# A nanobody against a Bacillales acylphosphatase

Our target was an acylphosphatase from Bacillales: MVRYHILVTGKVQGVGFRRFTQKQAVNLKIVGWVRNKLDGTVEIEAEGKPQNMNDFITLLWQGPLRAVVDQVQSQPIRGLKGYRRFVIKRNG

The starting nanobody, numbered sequentially like the target: QVQLQESGGGLVQAGGSLRLSCAASGRISSNATMGWFRQAPGKEREFVAAVNMSDGRTYNADSVKGRFTISRDNAKNTVSLQMNSLKPEDTAVYYCAAFFIDDETGTLKEYWGQGTQVTVSS

Co-folded model of the target and the binder:
Amino acid sequence: MVRYHILVTGKVQGVGFRRFTQKQAVNLKIVGWVRNKLDGTVEIEAEGKPQNMNDFITLLWQGPLRAVVDQVQSQPIRGLKGYRRFVIKRNG
Amino acid sequence: QVQLQESGGGLVQAGGSLRLSCAASGRISSNATMGWFRQAPGKEREFVAAVNMSDGRTYNADSVKGRFTISRDNAKNTVSLQMNSLKPEDTAVYYCAAFFIDDETGTLKEYWGQGTQVTVSS
């Protein structure tokens, strides 16, 4: 199990990105959260097995049909938070 | 450093087939995800297909489902894209990409190839 903080930049708000992210996370047994940021980015915290995390990040580069993904920035986080599901969080 | 080398691009008539290949040089994680993106002139880059190198799970864009098949060869760190029933709208530069966690740093690494041109004439 690995834990990552992820920022997605581009045309990523108002295009169904958070719902797309939650769907992919459930399919890949990724737990954590996703939210829109005031600066126009999508912020994610994700925990999962390394091989599933790689697939999850790849699918973030795809995004939903209307999205344009310019960058996916990820940083490892030491230790697990122990999330139980993947939720859409309030905007920050 | 990892380098990705695409091959197999070219000119083909609509309805035809091509097979793209991408070989990774250097060390990649056995759990890497490898795949293909494409970009046509004046358009934004789009996802085409990907495969998990450890378990063989595949992902396909809706626009290519049923026509394109991605496959892997773990022994050669190679992915291939069989493209059947090609249409003029499949004309693009096709880029290989690889994503994996660096075992030493824990950082997610991303690598992109230089691209190979696919041109589908009507």

All the structures were modelled, so take every effect on binding as a prediction rather than a measurement.

## The CDR loops and the target's helix

We began with Y59R+F100I+E110V. In the starting design, our first reference, CDR2 residue Y59 hydrogen-bonded to target D55 and lay against L59. In CDR3, F100 grazed target N54 and E110 rested on W61. The predicted consequence for binding was a large loss. The pose changed, with R59 reaching the target backbone at W61 and V69, V110 meeting L59, and I100 making no lasting contact. Perhaps arginine could not replace a flat ring against the helix.

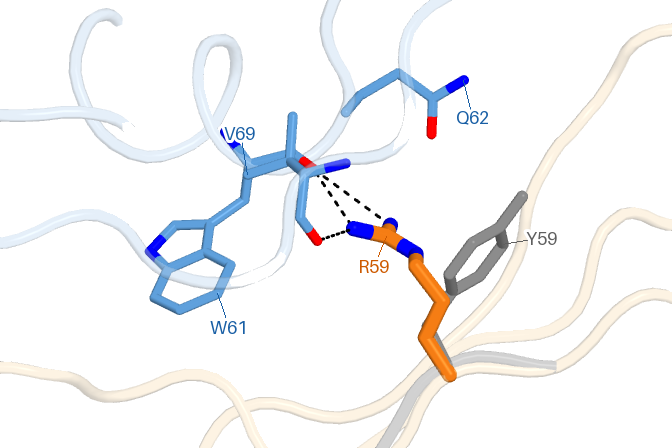
Y59R near target W61, Q62 and V69, with the old binder laid onto the new pose (old side chain gray, new orange, target blue). Only one of the repeated predictions is pictured each time, with dashes for its possible hydrogen bonds; the text follows the consensus of the predictions, so the two can differ.

S54G+R57E changed CDR2, where S54 hydrogen-bonded to target Q51, and R57 bonded to target N52 and formed a salt bridge with D55. This candidate was predicted to engage the target less strongly than the reference. Neither new residue held a contact. Glycine has no hydroxyl to offer, and glutamate would be expected to repel D55.

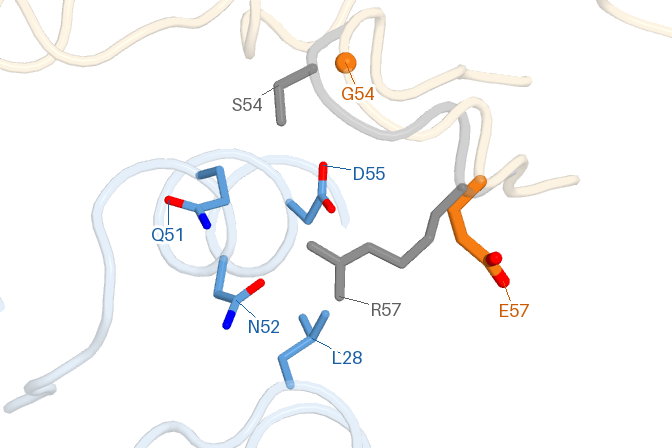
R57E+S54G with target L28, Q51, N52 and D55.

Next came T33R+S54R. CDR1 residue T33 sat against target N54 and T58 and hydrogen-bonded to D55, while S54 bonded to Q51. Modelled binding came out far weaker, and no reliable pose emerged. Long arginines may not have fitted where small side chains approached the helix so closely.

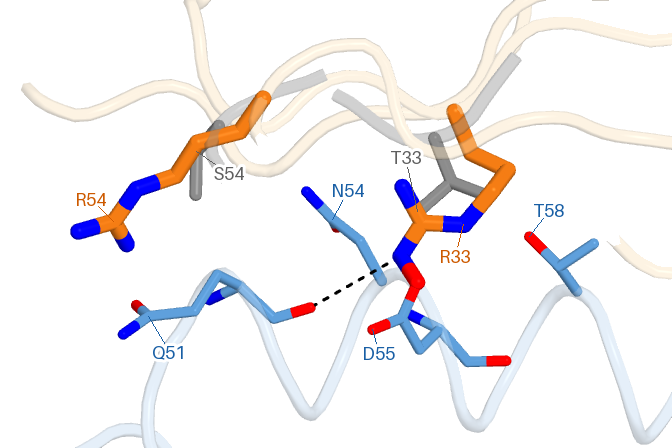
T33R+S54R with target Q51, N54, D55 and T58.

N31Y+A50T altered CDR1 residue N31, which touched target Q51 and bonded through its backbone to N54, and CDR2 residue A50, which brushed T58. Predicted affinity fell sharply. Y31 kept the old contacts and T50 pressed on T58, but the binder's T33 and N52 lost hydrogen bonds to the target backbone. The added bulk may have nudged these neighbours away.

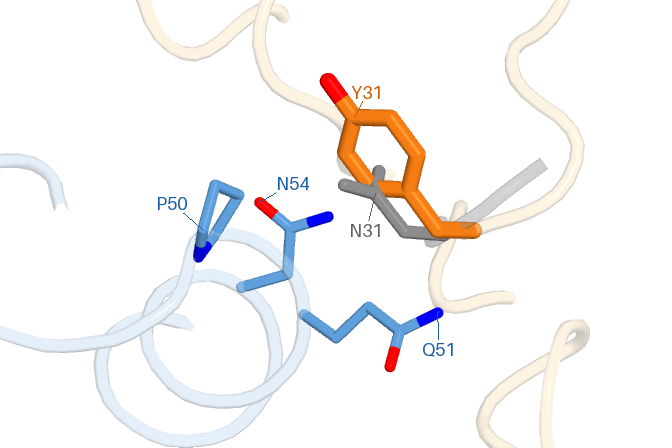
N31Y with target P50, Q51 and N54.

F99W+F100M took us to CDR3, where F99 lay against target T58 and W61, and F100 grazed N54. The pair produced much tighter modelled binding and became the reference. W99 both covered T58 and hydrogen-bonded to it, while M100 stayed peripheral. Elsewhere, binder T33 traded its bonds with D55 for one with N54, Y59 settled on T58, and framework F47 met W61. Tryptophan's ring NH, which phenylalanine lacks, plausibly suited the threonine hydroxyl, although the edits came together.

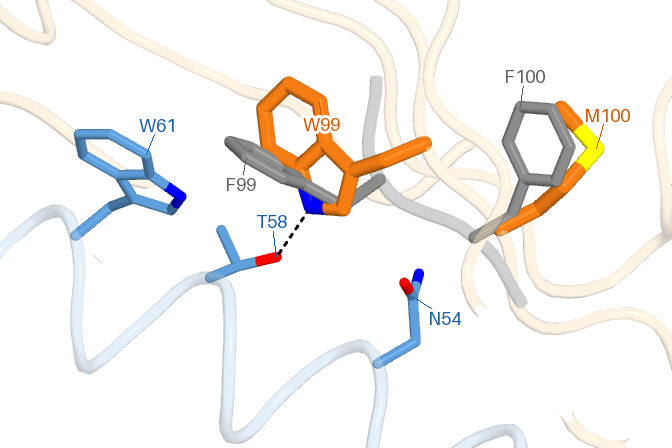
F99W+F100M with target N54, T58 and W61.

## CDR3 between helix and strand, and the neighbouring loops

In Y59I+I101A, binder Y59 had covered target T58 and L59, and CDR3 residue I101 had nestled among Y4, P50, M53 and N54. The computed effect was a heavy loss of binding. I59 kept the same partners, but A101 only skimmed Y4, and the pose shifted. Alanine probably left that largely hydrophobic hollow unfilled.

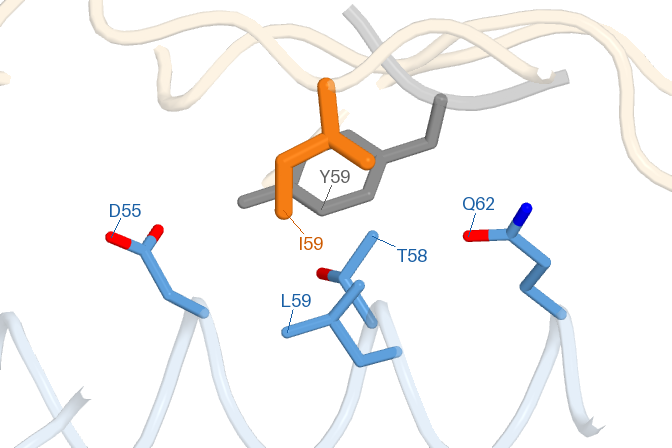
Y59I with target D55, T58, L59 and Q62.

N52H+G106W replaced CDR2 residue N52, which hydrogen-bonded to target D55, and CDR3 residue G106, whose backbone bonded to Y4. The modelled candidate held the target far less strongly than the reference. H52 lay against Q51 without the D55 bond, while W106 kept the backbone bond and added contacts with V2 and P50. The extra packing may not have repaid the lost bond or the strain of replacing glycine.

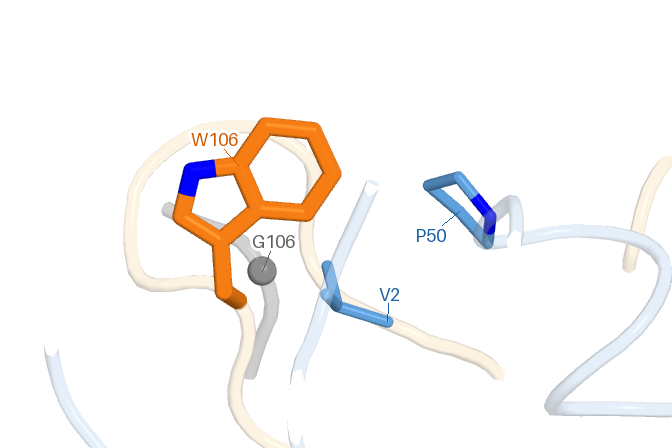
G106W with target V2 and P50.

Then came A32I+I101R. CDR1 residue A32 had only brushed target N54, whereas I101 filled the hollow by Y4. Binding came out much weaker in the prediction, with no dependable pose. Burying a charge there would be costly, and the larger residue at 32 may have added crowding.

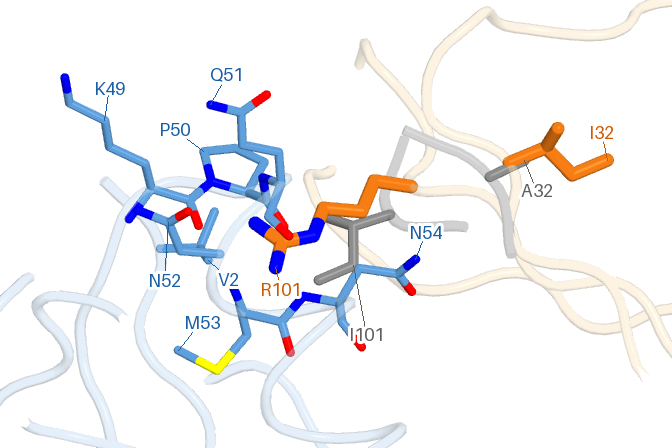
I101R+A32I laid onto the earlier design's pose, with target V2 and K49 through N54.

T33A+I101T changed the binder's threonine that bonded to target N54 and the isoleucine in the hollow. Expected affinity dropped steeply, and the complex could not be placed with confidence. Threonine branches like isoleucine but is smaller and polar, so it probably served that greasy surface poorly.

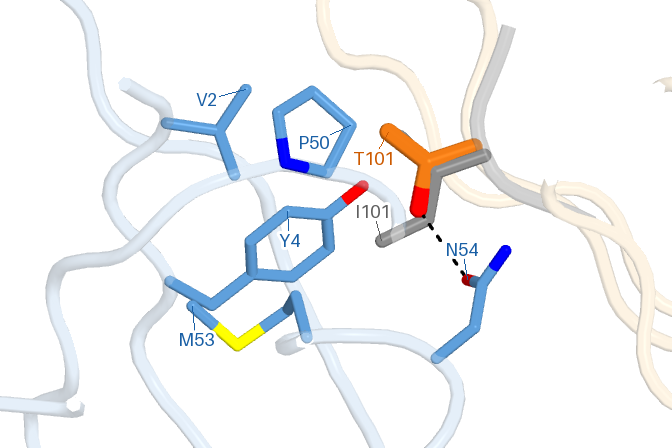
I101T with target V2, Y4, P50, M53 and N54.

N52F+I101L involved the same hollow and the binder's hydrogen bond to target D55. It produced far looser predicted binding, again without a trustworthy pose. Phenylalanine cannot hydrogen-bond to a carboxylate, and leucine branches differently from isoleucine. We could not tell which mattered more.

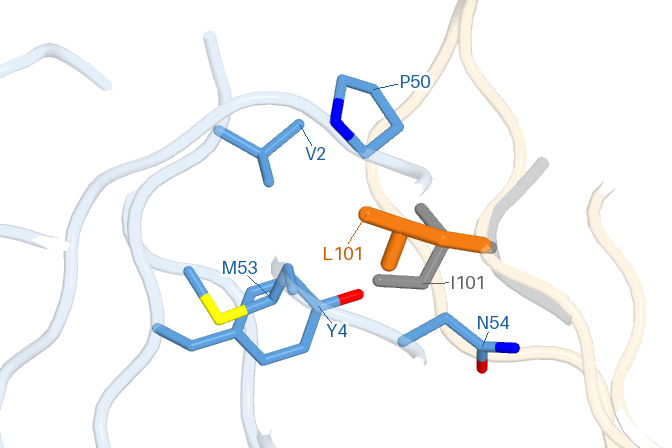
I101L laid onto the earlier design's pose, with target V2, Y4, P50, M53 and N54.

I101M+T107A paired the residue in the hollow with CDR3 residue T107, which skimmed target Y4. The predicted result was a loss of binding. M101 retained Y4, P50 and M53 but not N54, and A107 touched P76. Framework contacts with target W61, Q62 and L65 also went. Being hydrophobic was apparently not enough at 101, and shape may have counted too.

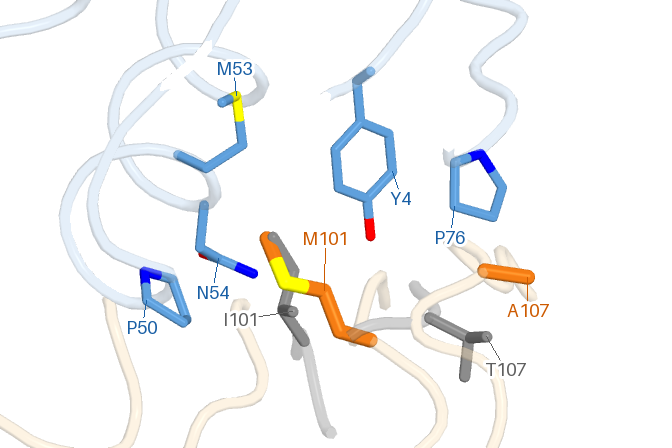
I101M+T107A with target Y4, P50, M53, N54 and P76.

## CDR2 on the helix and CDR3 along the strand

Before R57Y+Y59H+G106Y, binder R57 only grazed target L28, Y59 covered T58 and L59, and the G106 backbone bonded to Y4. This candidate was expected to bind far less strongly than the reference, and its pose was uncertain. Histidine offered a smaller, more polar ring, and the new tyrosines may have lacked room.

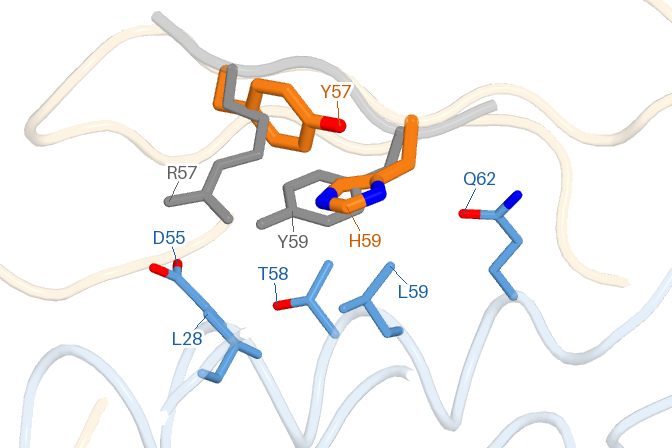
Y59H+R57Y with target L28, D55, T58, L59 and Q62.

N31S+G106A edited binder residues whose backbones bonded to target N54 and Y4, respectively; N31 also touched Q51. Modelled binding came out about equal, and the reference stayed. S31 kept Q51 but lost the N54 bond, while A106 kept the Y4 bond and touched V2. Small side chains seemed acceptable at both places.

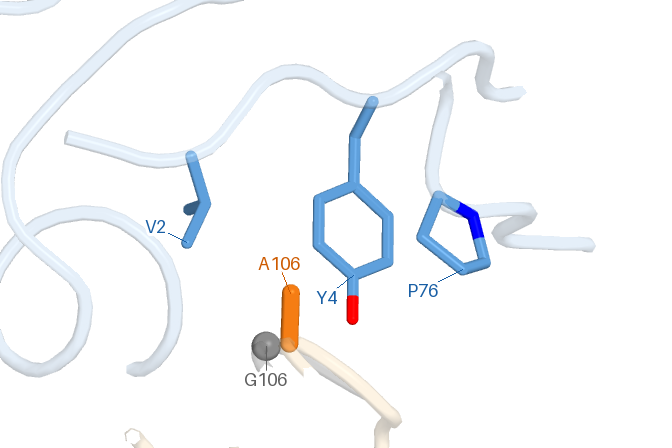
G106A with target V2, Y4 and P76.

Y59I+L108P changed the binder's ring over target T58 and L59, along with CDR3 residue L108, which lay on Y4 and bonded to it through the backbone. Computed affinity decreased greatly, and no credible pose remained. Proline lacks a backbone NH and restricts the chain, so it may have disrupted the pairing with the strand.

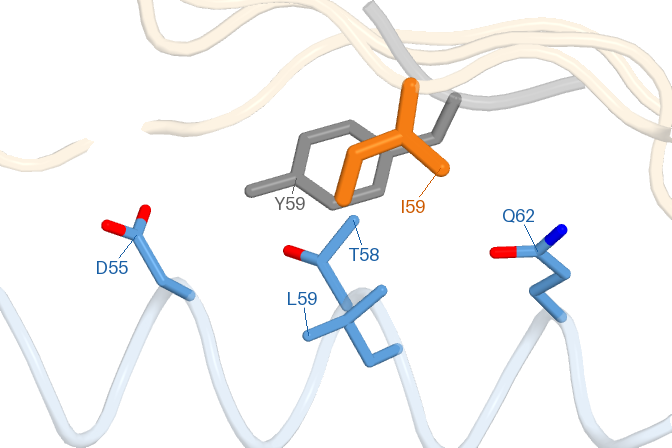
Y59I with target D55, T58, L59 and Q62.

A50S+R57Y+Y59R stayed within CDR2, where A50 brushed target T58, R57 grazed L28, and Y59 covered T58 and L59. It produced much looser predicted binding and no settled pose. Without contacts to inspect, we could only suspect the missing ring at 59.

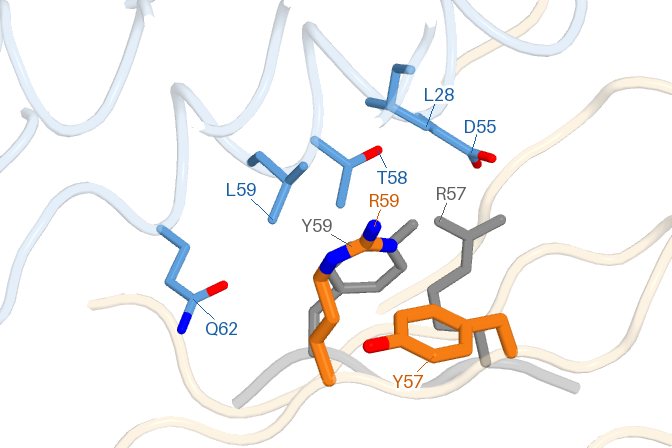
Y59R+R57Y with target L28, D55, T58, L59 and Q62.

A50G+T107I+L108A combined the binder's light touches on target T58 and Y4 with the firmer hold of L108 on Y4. The modelled consequence was a large loss of binding. G50 made no stable contact, I107 still only skimmed Y4, and A108 touched Y4 without the backbone bond. Leucine's bulk may have helped hold the loop in register.

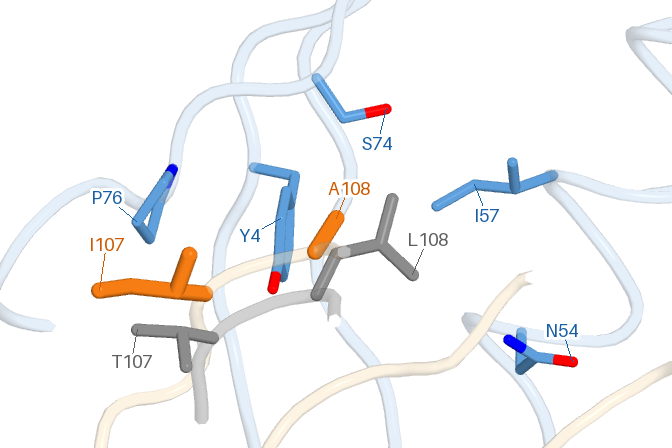
L108A+T107I with target Y4, N54, I57, S74 and P76.

## The helix around N54, D55 and T58

For N31D+T33V+Y59F, recall that binder N31 touched target Q51, both N31 and T33 bonded to N54, and Y59 covered T58 and L59. The candidate was predicted to bind about as strongly as the reference, which we kept. D31 preserved the old contacts, V33 only brushed the helix, and F59 lay on D55, T58 and L59. This suggested that the hydroxyls at 33 and 59 were dispensable as long as the shapes were preserved.

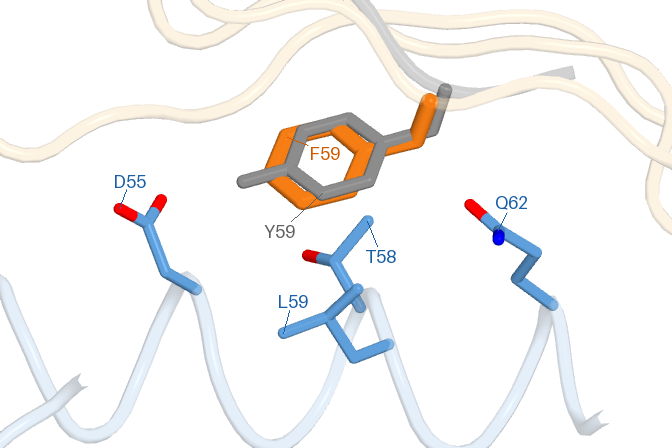
Y59F with target D55, T58, L59 and Q62.

In N52R+R57H+M100W, binder N52 had hydrogen-bonded to target D55, while R57 and M100 had merely grazed L28 and N54. Predicted binding came out stronger, and this became the reference. R52 lay along D55 and formed a salt bridge with it, H57 had no lasting contact, and W100 remained peripheral. The charge pair was the likeliest explanation, though no candidate isolated it.

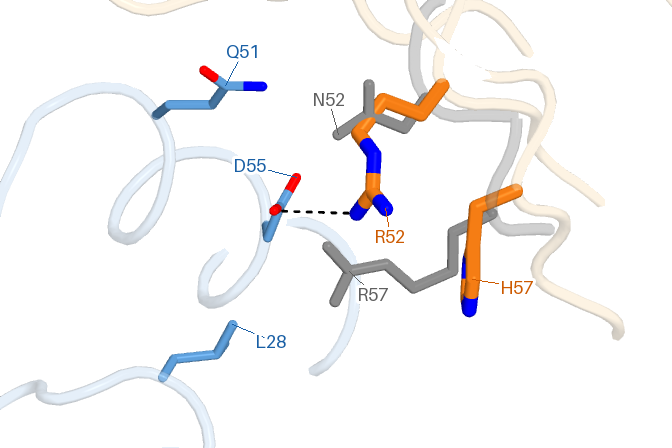
N52R+R57H with target L28, Q51 and D55.

W99S+W100M changed the binder's tryptophan that covered and bonded to target T58, and its neighbour that grazed N54. Computed affinity fell far below the reference. S99 bonded to N54 instead of holding T58, and binder T33 lost its own N54 bond. Since methionine at 100 had been acceptable earlier, losing the ring at 99 was the more probable cause.

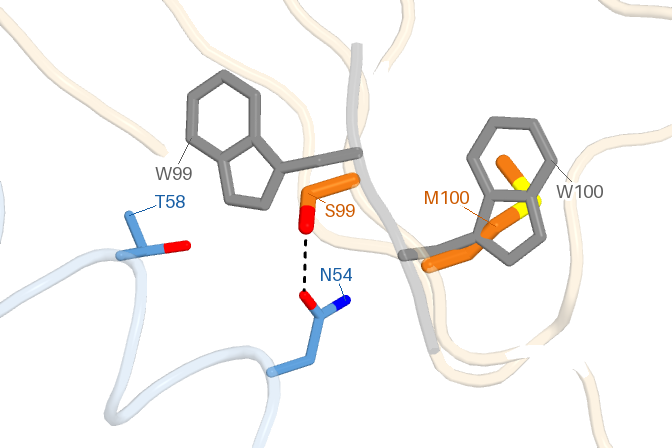
W99S+W100M with target N54 and T58.

## What the target wanted

The best design carried N52R+R57H+F99W+F100W. It was predicted to bind far better than the start, with a confidently modelled interface.

Its sequence was: QVQLQESGGGLVQAGGSLRLSCAASGRISSNATMGWFRQAPGKEREFVAAVRMSDGHTYNADSVKGRFTISRDNAKNTVSLQMNSLKPEDTAVYYCAAWWIDDETGTLKEYWGQGTQVTVSS

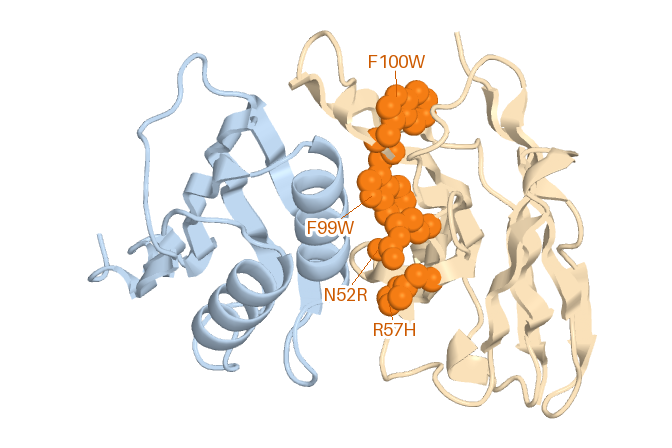
The whole final complex, with the target pale blue, the binder pale orange and the changed side chains as orange spheres.

So what did the predictions favor? Along the target's helix, they favored tryptophan at binder position 99 to cover and hydrogen-bond to T58, tyrosine or phenylalanine at 59 over T58 and L59, and arginine at 52 facing D55. Framework F37 and F47 completed that surface against target W61.

Between helix and strand, they favored isoleucine at binder position 101, against target Y4, P50, M53 and N54. Beside it, glycine or alanine at 106 and leucine at 108 supported backbone bonds to target Y4. Binder positions 31 and 33 accepted compact alternatives, and 100 stayed at the margin.

The predictions argued against bulk at binder positions 31, 33 and 106, histidine or phenylalanine at 52, a negative charge near target D55, and losing the six-membered ring at 59 or the large ring at 99. Every candidate that replaced binder A50, I101 or L108 also fared worse. Because edits always came in groups, these position-by-position preferences remained inferences.